Q: The target is a STAS/SEC14 domain-containing protein from Gammaproteobacteria: MQHGLNDVELQGNLFICRPKGAFNLEGVTEYETKFAHMAATLKGQVWGILNIYHDYETGGPDVQQRIWSQFNWSANHGCDFIGFVICNPLHEFAAKQTIKGIDIKQMKTFHDEPSAFAWIEQALQEANA

The starting nanobody, numbered sequentially along its chain, is: QVQLVESGGGVVQTGDSLMLSCTVSGHTSGIIVAGWFRQTPRKQREFVAAIDWSDGSTIYGNSVKGRFTVSRDNAKNMVYLRMNSLKPEDTAVYFCAVLSYVPVSPSSSGTEIYWGQGTQVTVSS

Modelled complex:
């Protein structure tokens, strides 16, 4: 039985998400509940999300709709910075298409974790200074 | 579960145009993104172009931007690469690729990238 697992960690005002495997709606709902609880602690702050897609196998169209809704909510509730660690160009393009139409202040993709962390930590520090 | 067959490669002169085609068959209802890569004897596979299967949005590698056009025909399950103003540097084996959903359980899908066999394009000076 596939369920998708997302190791969501909040370090200060940065969510670090490491989704693994293929998701169904039950897996997404579990993630969304945990995410919403953590995000409530950030009210009034500018925050960010870093998605690390080493082992992520995505999910079907219904999962993609929920992912869009989650990113859209985040962008409207203080999330100014979204980063992705993705190496494959087809996966990178698909990820950008998933969030198409959302008004994200800055979104960037990276091929390695050190570069992604350096960018988003600095961006968040400057935005909250 | 998805098979790709490229065609249209050949030998052309600098400045010529060429169109590559890719027939996608098998379980095609899950195609997310289709695209083209190329590889030279130096062994690093280079991204060329991709198209969103649903809305037709495209992206291009920097070396081909403005000269190449990727397109698709959803009804025929075809992907095309039109190559204009060809240069000797464009000489490579061109591969069609698709990113597609793959069922993993009755209620869950993952993704997989499928590759064609490649077609040779040679651009003479």
């Amino acid at each position: 039985m596939q369920h998708g697992l997302n190791d969501v960690e909040l370090q200060g005002n940065l969510f670090i998400c490491r989704p693994k495997g293929a998701f169904n709606l039950e897996g997404v709902t579990e993630y969304e509940t945990k995410f919403a609880h953590m995000a409530a602690t950030l009210k009034g702050q500018v925050w960010g999300i870093l998605n690390i897609y080493h082992d992520y196998e995505t999910g079907g169209p219904d999962v993609q709709q929920r992912i869009w809704s989650q990113f859209n909510w985040s962008a409207n509730h203080g999330c100014d910075f979204i980063g992705f660690v993705i190496c494959n160009p087809l996966h990178e393009f698909a990820a950008k298409q998933t969030i198409k139409g959302i008004d994200i202040k800055q979104m960037k993709t990276f091929h390695d974790e050190p570069s992604a962390f350096a960018w988003i930590e600095q961006a968040l520090q400057e935005a909250n200074a | 579960q998805v098979q790709l067959v490229e065609s249209g490669g050949g030998v052309v002169q600098t400045g010529d145009s060429l169109m590559l085609s890719c027939t996608v068959s098998g379980h095609t209802s899950g195609i997310i993104v289709a695209g083209w890569f190329r590889q030279t004897p130096r062994k690093q596979r280079e991204f060329v172009a991709a198209i969103d299967w649903s809305d037709g949005s495209t992206i291009y590698g920097n070396s081909v931007k403005g000269r190449f056009t990727v397109s698709r025909d959803n009804a025929k399950n075809m992907v095309y690469l039109r190559m204009n103003s060809l240069k000797p540097e464009d000489t490579a084996v061109y591969f069609c690729a698709v990113l597609s959903y793959v069922p993993v359980s009755p209620s869950s899908s993952g993704t997989e990238i499928y590759w064609g066999q490649g077609t040779q394009v040679t651009v003479s000076s």

A: Every structure and binding effect discussed here is predicted by computation, not measured.

Q: Do S57D, S100I and S109Q make the nanobody a better binder?

A: Yes, by the prediction. In CDR2, D57 turns a hydrogen bond with target K100 into a salt bridge, pairing opposite charges. In CDR3, Q109 settles against target G60, which serine only grazed, while position 100 makes no lasting contact either way. The swaps share the credit, and this becomes the reference.

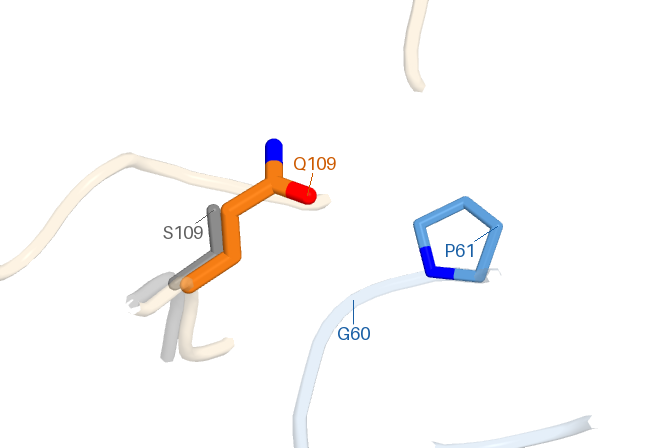
S109Q beside target G60 and P61, with the old side chain gray, the new one orange and target residues blue. Each close-up shows one of several predicted models, with close polar atoms joined by dashes; the description keeps to bonds found in a majority of the models.

Q: Would adding V33I and G110K make binding weaker or stronger?

A: Stronger, the prediction says. I33 in CDR1 keeps valine's hydrophobic contact with target F93 and A94, though not L90. K110 reaches target E57, which glycine hardly met, and a positive side chain plausibly suits that acidic neighbor. Both swaps join the reference.

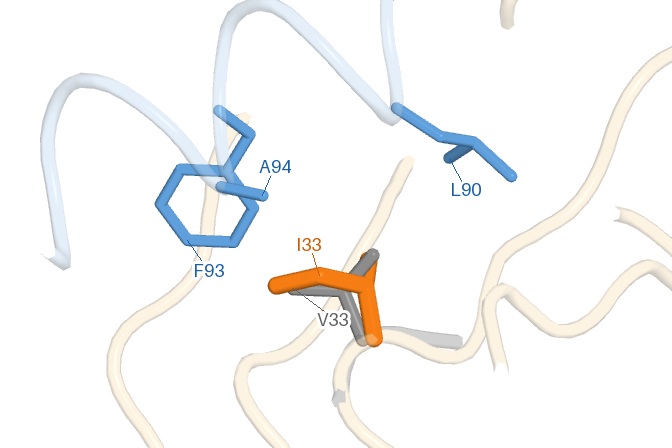
V33I with target L90, F93 and A94.

Q: Do V98E and Q109V improve recognition of the target?

A: No, predicted recognition worsens. Binder position 98 only skims target L90 before and after, but now brings a charge near that greasy residue. V109 shifts from target G60 to G59, and binder S107 loses its hydrogen bond to target N24. The reference stays.

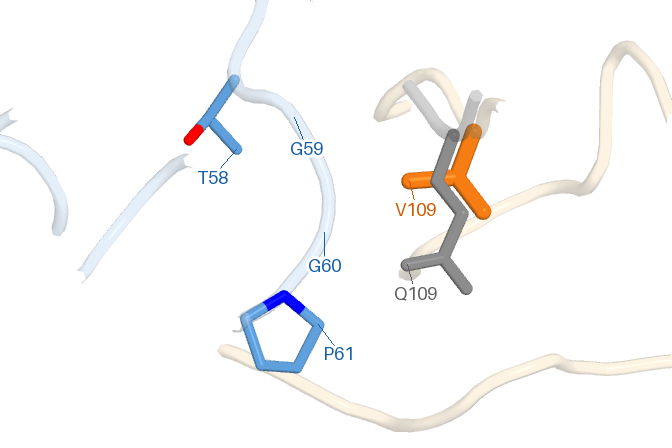
Q109V with target T58 through P61.

Q: Do D55K and Y101L make a better binder?

A: No, it is predicted to be about the same, so neither is kept. K55 gives up the salt bridge to target K100 but hydrogen-bonds to the backbone of target Q97. L101 lies against target T58 and G59, where tyrosine covered G60 and P61. New contacts may offset the lost ones.

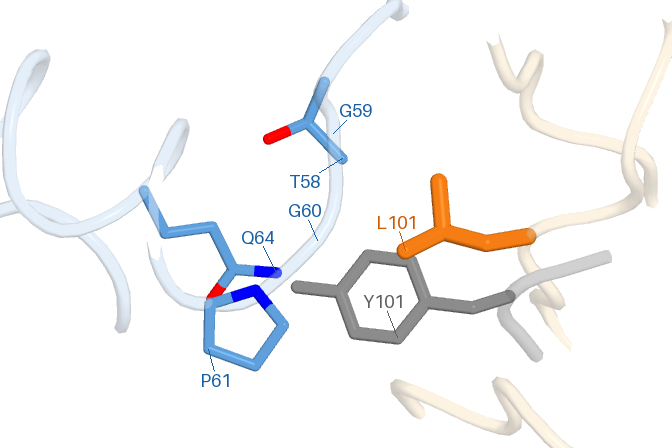
Y101L with target T58 through P61 and Q64.

Q: Would the I51M, Y101Q and S107R variant bind weaker or stronger?

A: Most likely weaker, as modelled. Q101 trades the ring's contact with target G60 and P61 for contact with T58 and a hydrogen bond to the G59 backbone. R107 loses serine's bond to target N24 and finds no steady partner. Binder position 51 remains marginal to the interface. The reference holds.

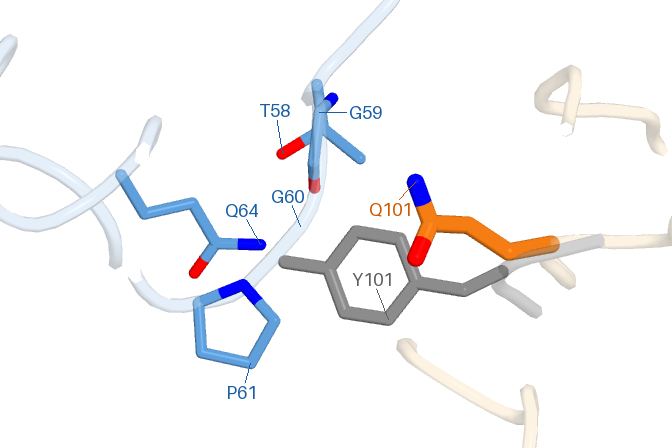
Y101Q with target T58 through P61 and Q64.

Q: Is recognition improved by Q109L and K110V?

A: No, it is predicted to worsen sharply. L109 still meets target G60, and V110 touches target A22 and E57, but the charge beside E57 is gone. Binder S107 and T111 lose hydrogen bonds to target N24 and T58. This stretch of CDR3 seems to prefer polar side chains, and both swaps are dropped.

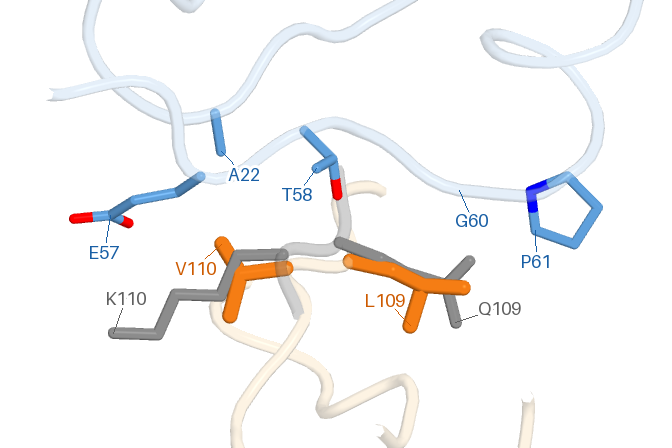
Q109L and K110V with target A22, E57, T58, G60 and P61.

Q: Do S107Q and I113F make a better binder?

A: No, a far worse one in the prediction. The longer Q107 loses the hydrogen bond to target N24. F113 keeps target L90 but exchanges H91 for N88. Extra bulk at either site may unsettle CDR3, and the reference is unchanged.

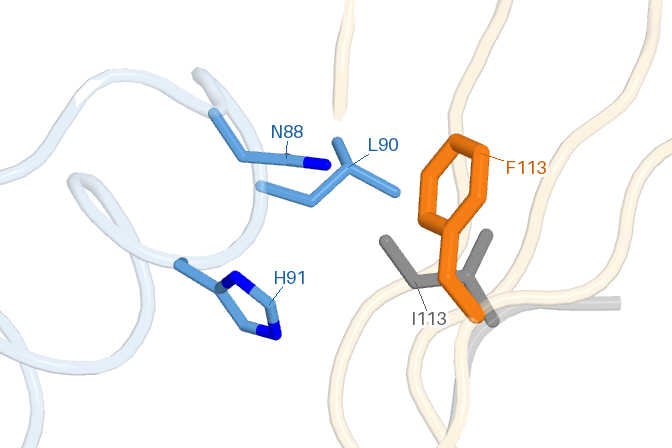
I113F with target N88, L90 and H91.

Q: With binder swaps T58S and L99S, is binding weaker or stronger?

A: Much weaker, as computed, so both are discarded. Binder position 58 hardly reaches target F93 in either form. L99 rested against target L90 and H91, which the small, polar serine only brushes. That lost hydrophobic contact is the likelier cause.

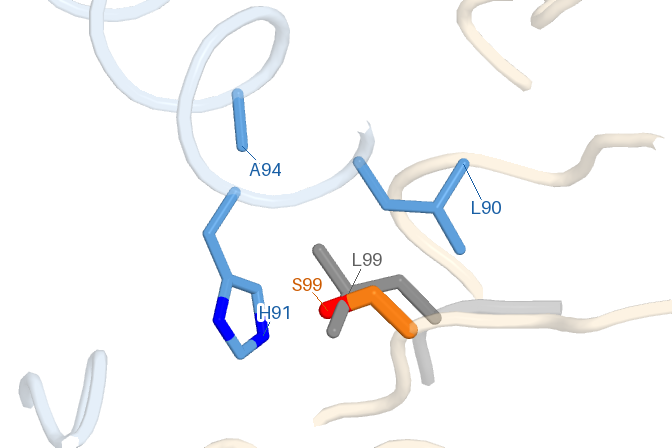
L99S with target L90, H91 and A94.

Q: Do A50N and T111Y improve recognition?

A: No, predicted recognition falls steeply, and the variant cannot be placed reliably on the target. Binder A50 sat against target F93, and T111 hydrogen-bonded to target E57 and T58. Larger side chains may not fit there, but no new contacts can be read. Neither is kept.

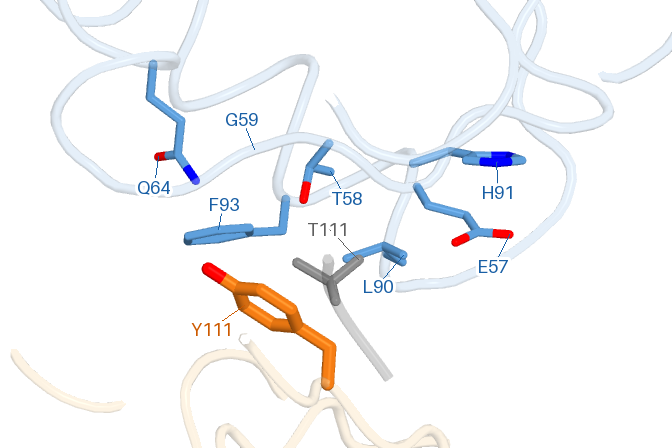
T111Y with target residues including E57, T58 and G59.

Q: Do D52E and D57R make a better binder?

A: No, a much worse one is predicted, with no trustworthy bound arrangement. Binder D52 touched target F93 and hydrogen-bonded to Q97, a fit that glutamate may overshoot. Arginine replaces the salt-bridge partner of target K100 with a like charge. The reference stands.

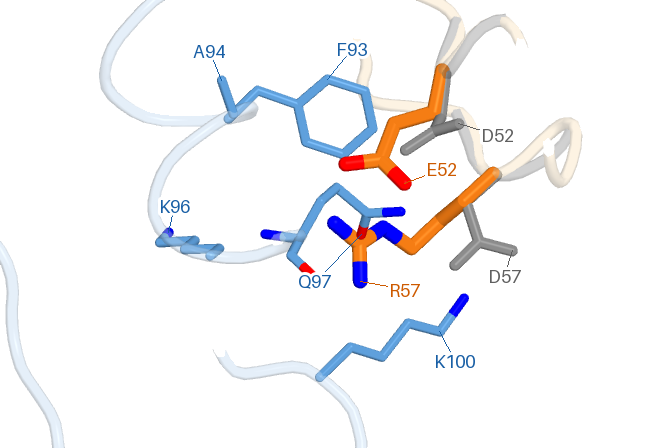
D52E and D57R, laid onto the reference's pose, with target residues including F93, Q97 and K100.

Q: Would D52S, L99V and S105T weaken or strengthen binding?

A: They are expected to weaken it greatly, and are set aside. S52 keeps the hydrogen bond to target Q97 but fits against it less closely, and binder D55 loses its own bond there. The shorter V99 retains target L90 but not H91. Binder position 105 stays peripheral.

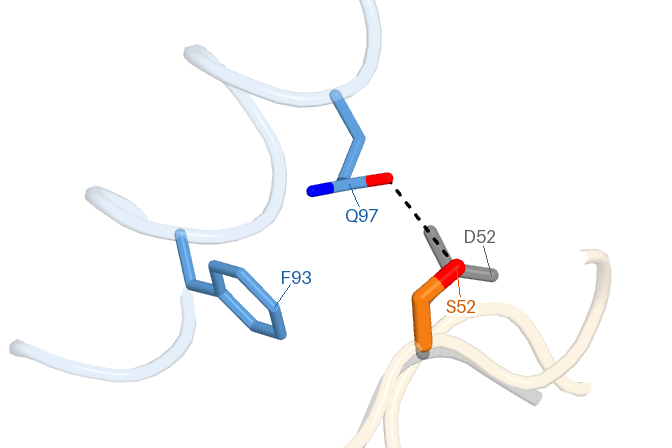
D52S with target F93 and Q97.

Q: Do S29G and E112Y improve recognition?

A: Yes, predicted recognition improves, and this becomes the reference. Neither position steadily touches the target before or after, so direct contacts don't explain it. The loops may settle differently: binder I32 now meets target G59, I33 regains target L90, and S107 forms a backbone hydrogen bond with target L25, although some other contacts are lost.

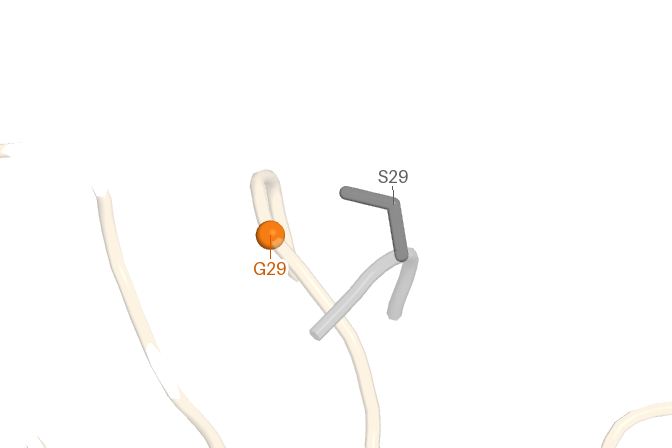
S29G, with the old binder laid onto the new pose and no target residue near enough to draw.

Q: Do I33L and D55P make a better binder?

A: No, a far worse one, as modelled. L33 touches the same target L90, F93 and A94. P55 loses the hydrogen bond to target Q97 and the salt bridge to K100. Since the step with D55K lost that bridge at little apparent cost, proline's rigidity or leucine's shape may matter more. Both are dropped.

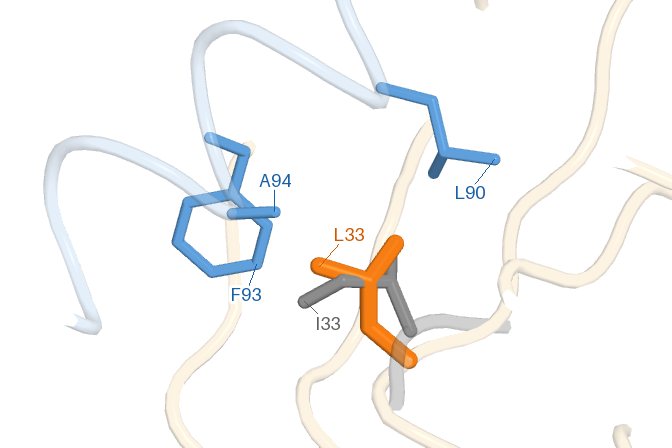
I33L with target L90, F93 and A94.

Q: Would the I33L, I51L and S107G variant bind weaker or stronger?

A: Far weaker, by a prediction that leaves its placement uncertain. Glycine removes the hydroxyl that binder S107 offered target N24, while the leucines reshape side chains near target F93. Their effects can't be separated, and the reference remains.

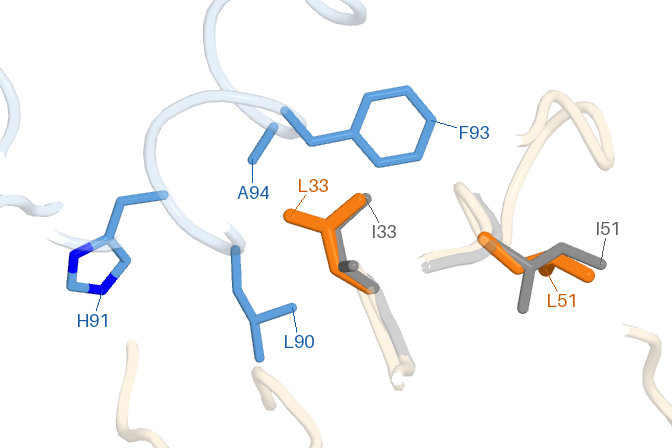
I33L and I51L, laid onto the reference's pose, with target L90, H91, F93 and A94.

Q: Do S107V and I113W improve recognition?

A: No, computed recognition is much poorer. V107 loses serine's hydrogen bonds to target N24 and L25. W113 gains one to target H91, but binder L99 loses touch with H91 and framework F37 with target P89, suggesting crowding. Neither carries forward.

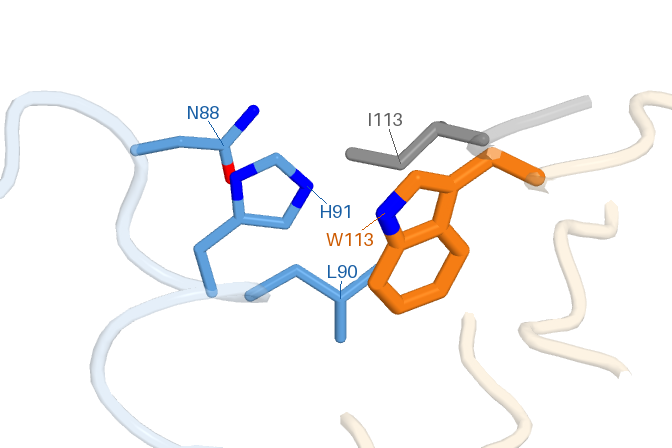
I113W with target N88, L90 and H91.

Q: Do I33L, S107Y and K110H make a better binder?

A: No, it is predicted to be far worse, and no dependable complex emerges. Tyrosine may be too large where serine met target N24, L25 and E26, and mostly neutral histidine is a poor substitute in the salt bridge lysine makes with target E57. Leucine's part is unclear. The reference is retained.

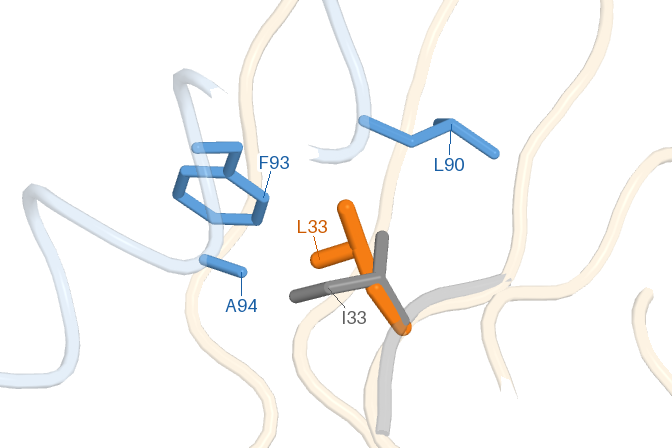
I33L, laid onto the reference's pose, with target L90, F93 and A94.

Q: Would S107Y, Q109S and T111S give weaker or stronger binding?

A: Much weaker, as predicted. The original residues hydrogen-bonded to the target: S107 to N24 and L25, Q109 to F23 and G60, and T111 to E57. Their replacements only graze that surface, so CDR3 appears to lose its grip. None is kept.

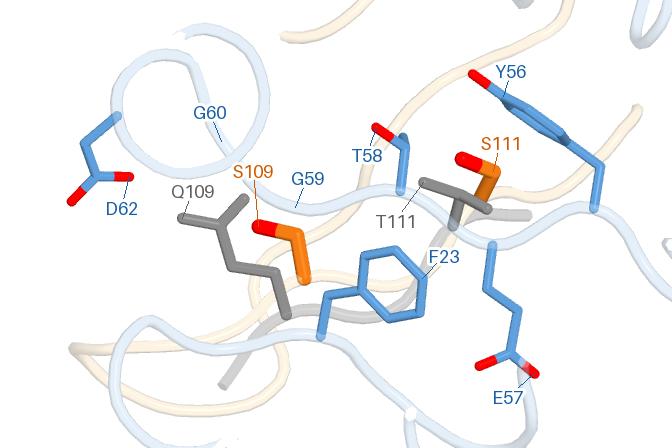
Q109S and T111S with target residues including F23, E57, T58 and G60.

Q: Do Y101R and S107E improve recognition?

A: No, predicted recognition drops sharply. R101 hydrogen-bonds to the backbone of target G59 but loses P61. E107 forfeits the bonds to target N24 and L25, and may be repelled by target E26. The reference stays.

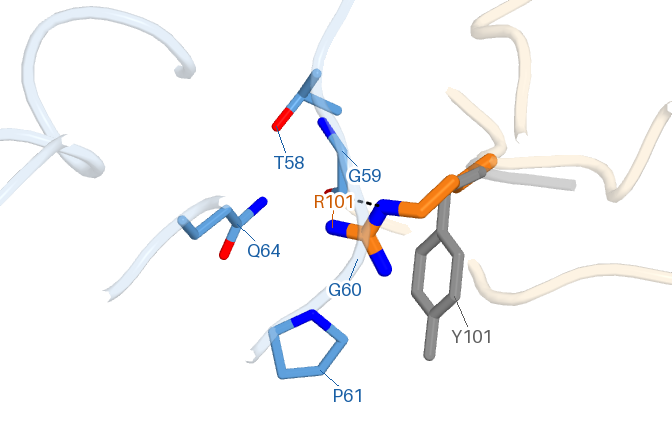
Y101R with target T58 through P61 and Q64.

Q: Which design comes out best?

A: The one carrying S29G, V33I, S57D, S100I, S109Q, G110K and E112Y. Its interface is modelled with confidence, and it is predicted to bind far better than the start: QVQLVESGGGVVQTGDSLMLSCTVSGHTGGIIIAGWFRQTPRKQREFVAAIDWSDGDTIYGNSVKGRFTVSRDNAKNMVYLRMNSLKPEDTAVYFCAVLIYVPVSPSSQKTYIYWGQGTQVTVSS

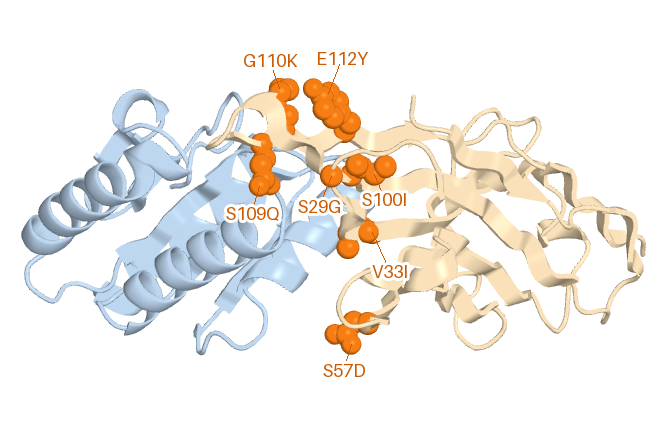
The final complex, with the target pale blue, the binder pale orange and changed side chains as orange spheres.

Q: What does this target want from a binder?

A: The predictions favor hydrophobic cover for the target's P89 to A94 helix, supplied by binder I33, F37, F47, A50, I59, L99 and I113. They also favor aspartates at binder positions 52, 55 and 57, facing target Q97 and K100, though the charge at 55 may be dispensable.

Along the target's A22 to E26 and E57 to P61 stretches, they favor a polar CDR3: a small hydroxyl at 107, glutamine at 109, lysine at 110 and threonine at 111. Tyrosine at 101 covers target P61, with leucine apparently tolerated.

They disfavor replacing binder S107, shrinking L99, aromatics at 113, leucine at 33, proline at 55 and greasy residues at 109 and 110. Because swaps always came in groups, each single-position preference remains an inference.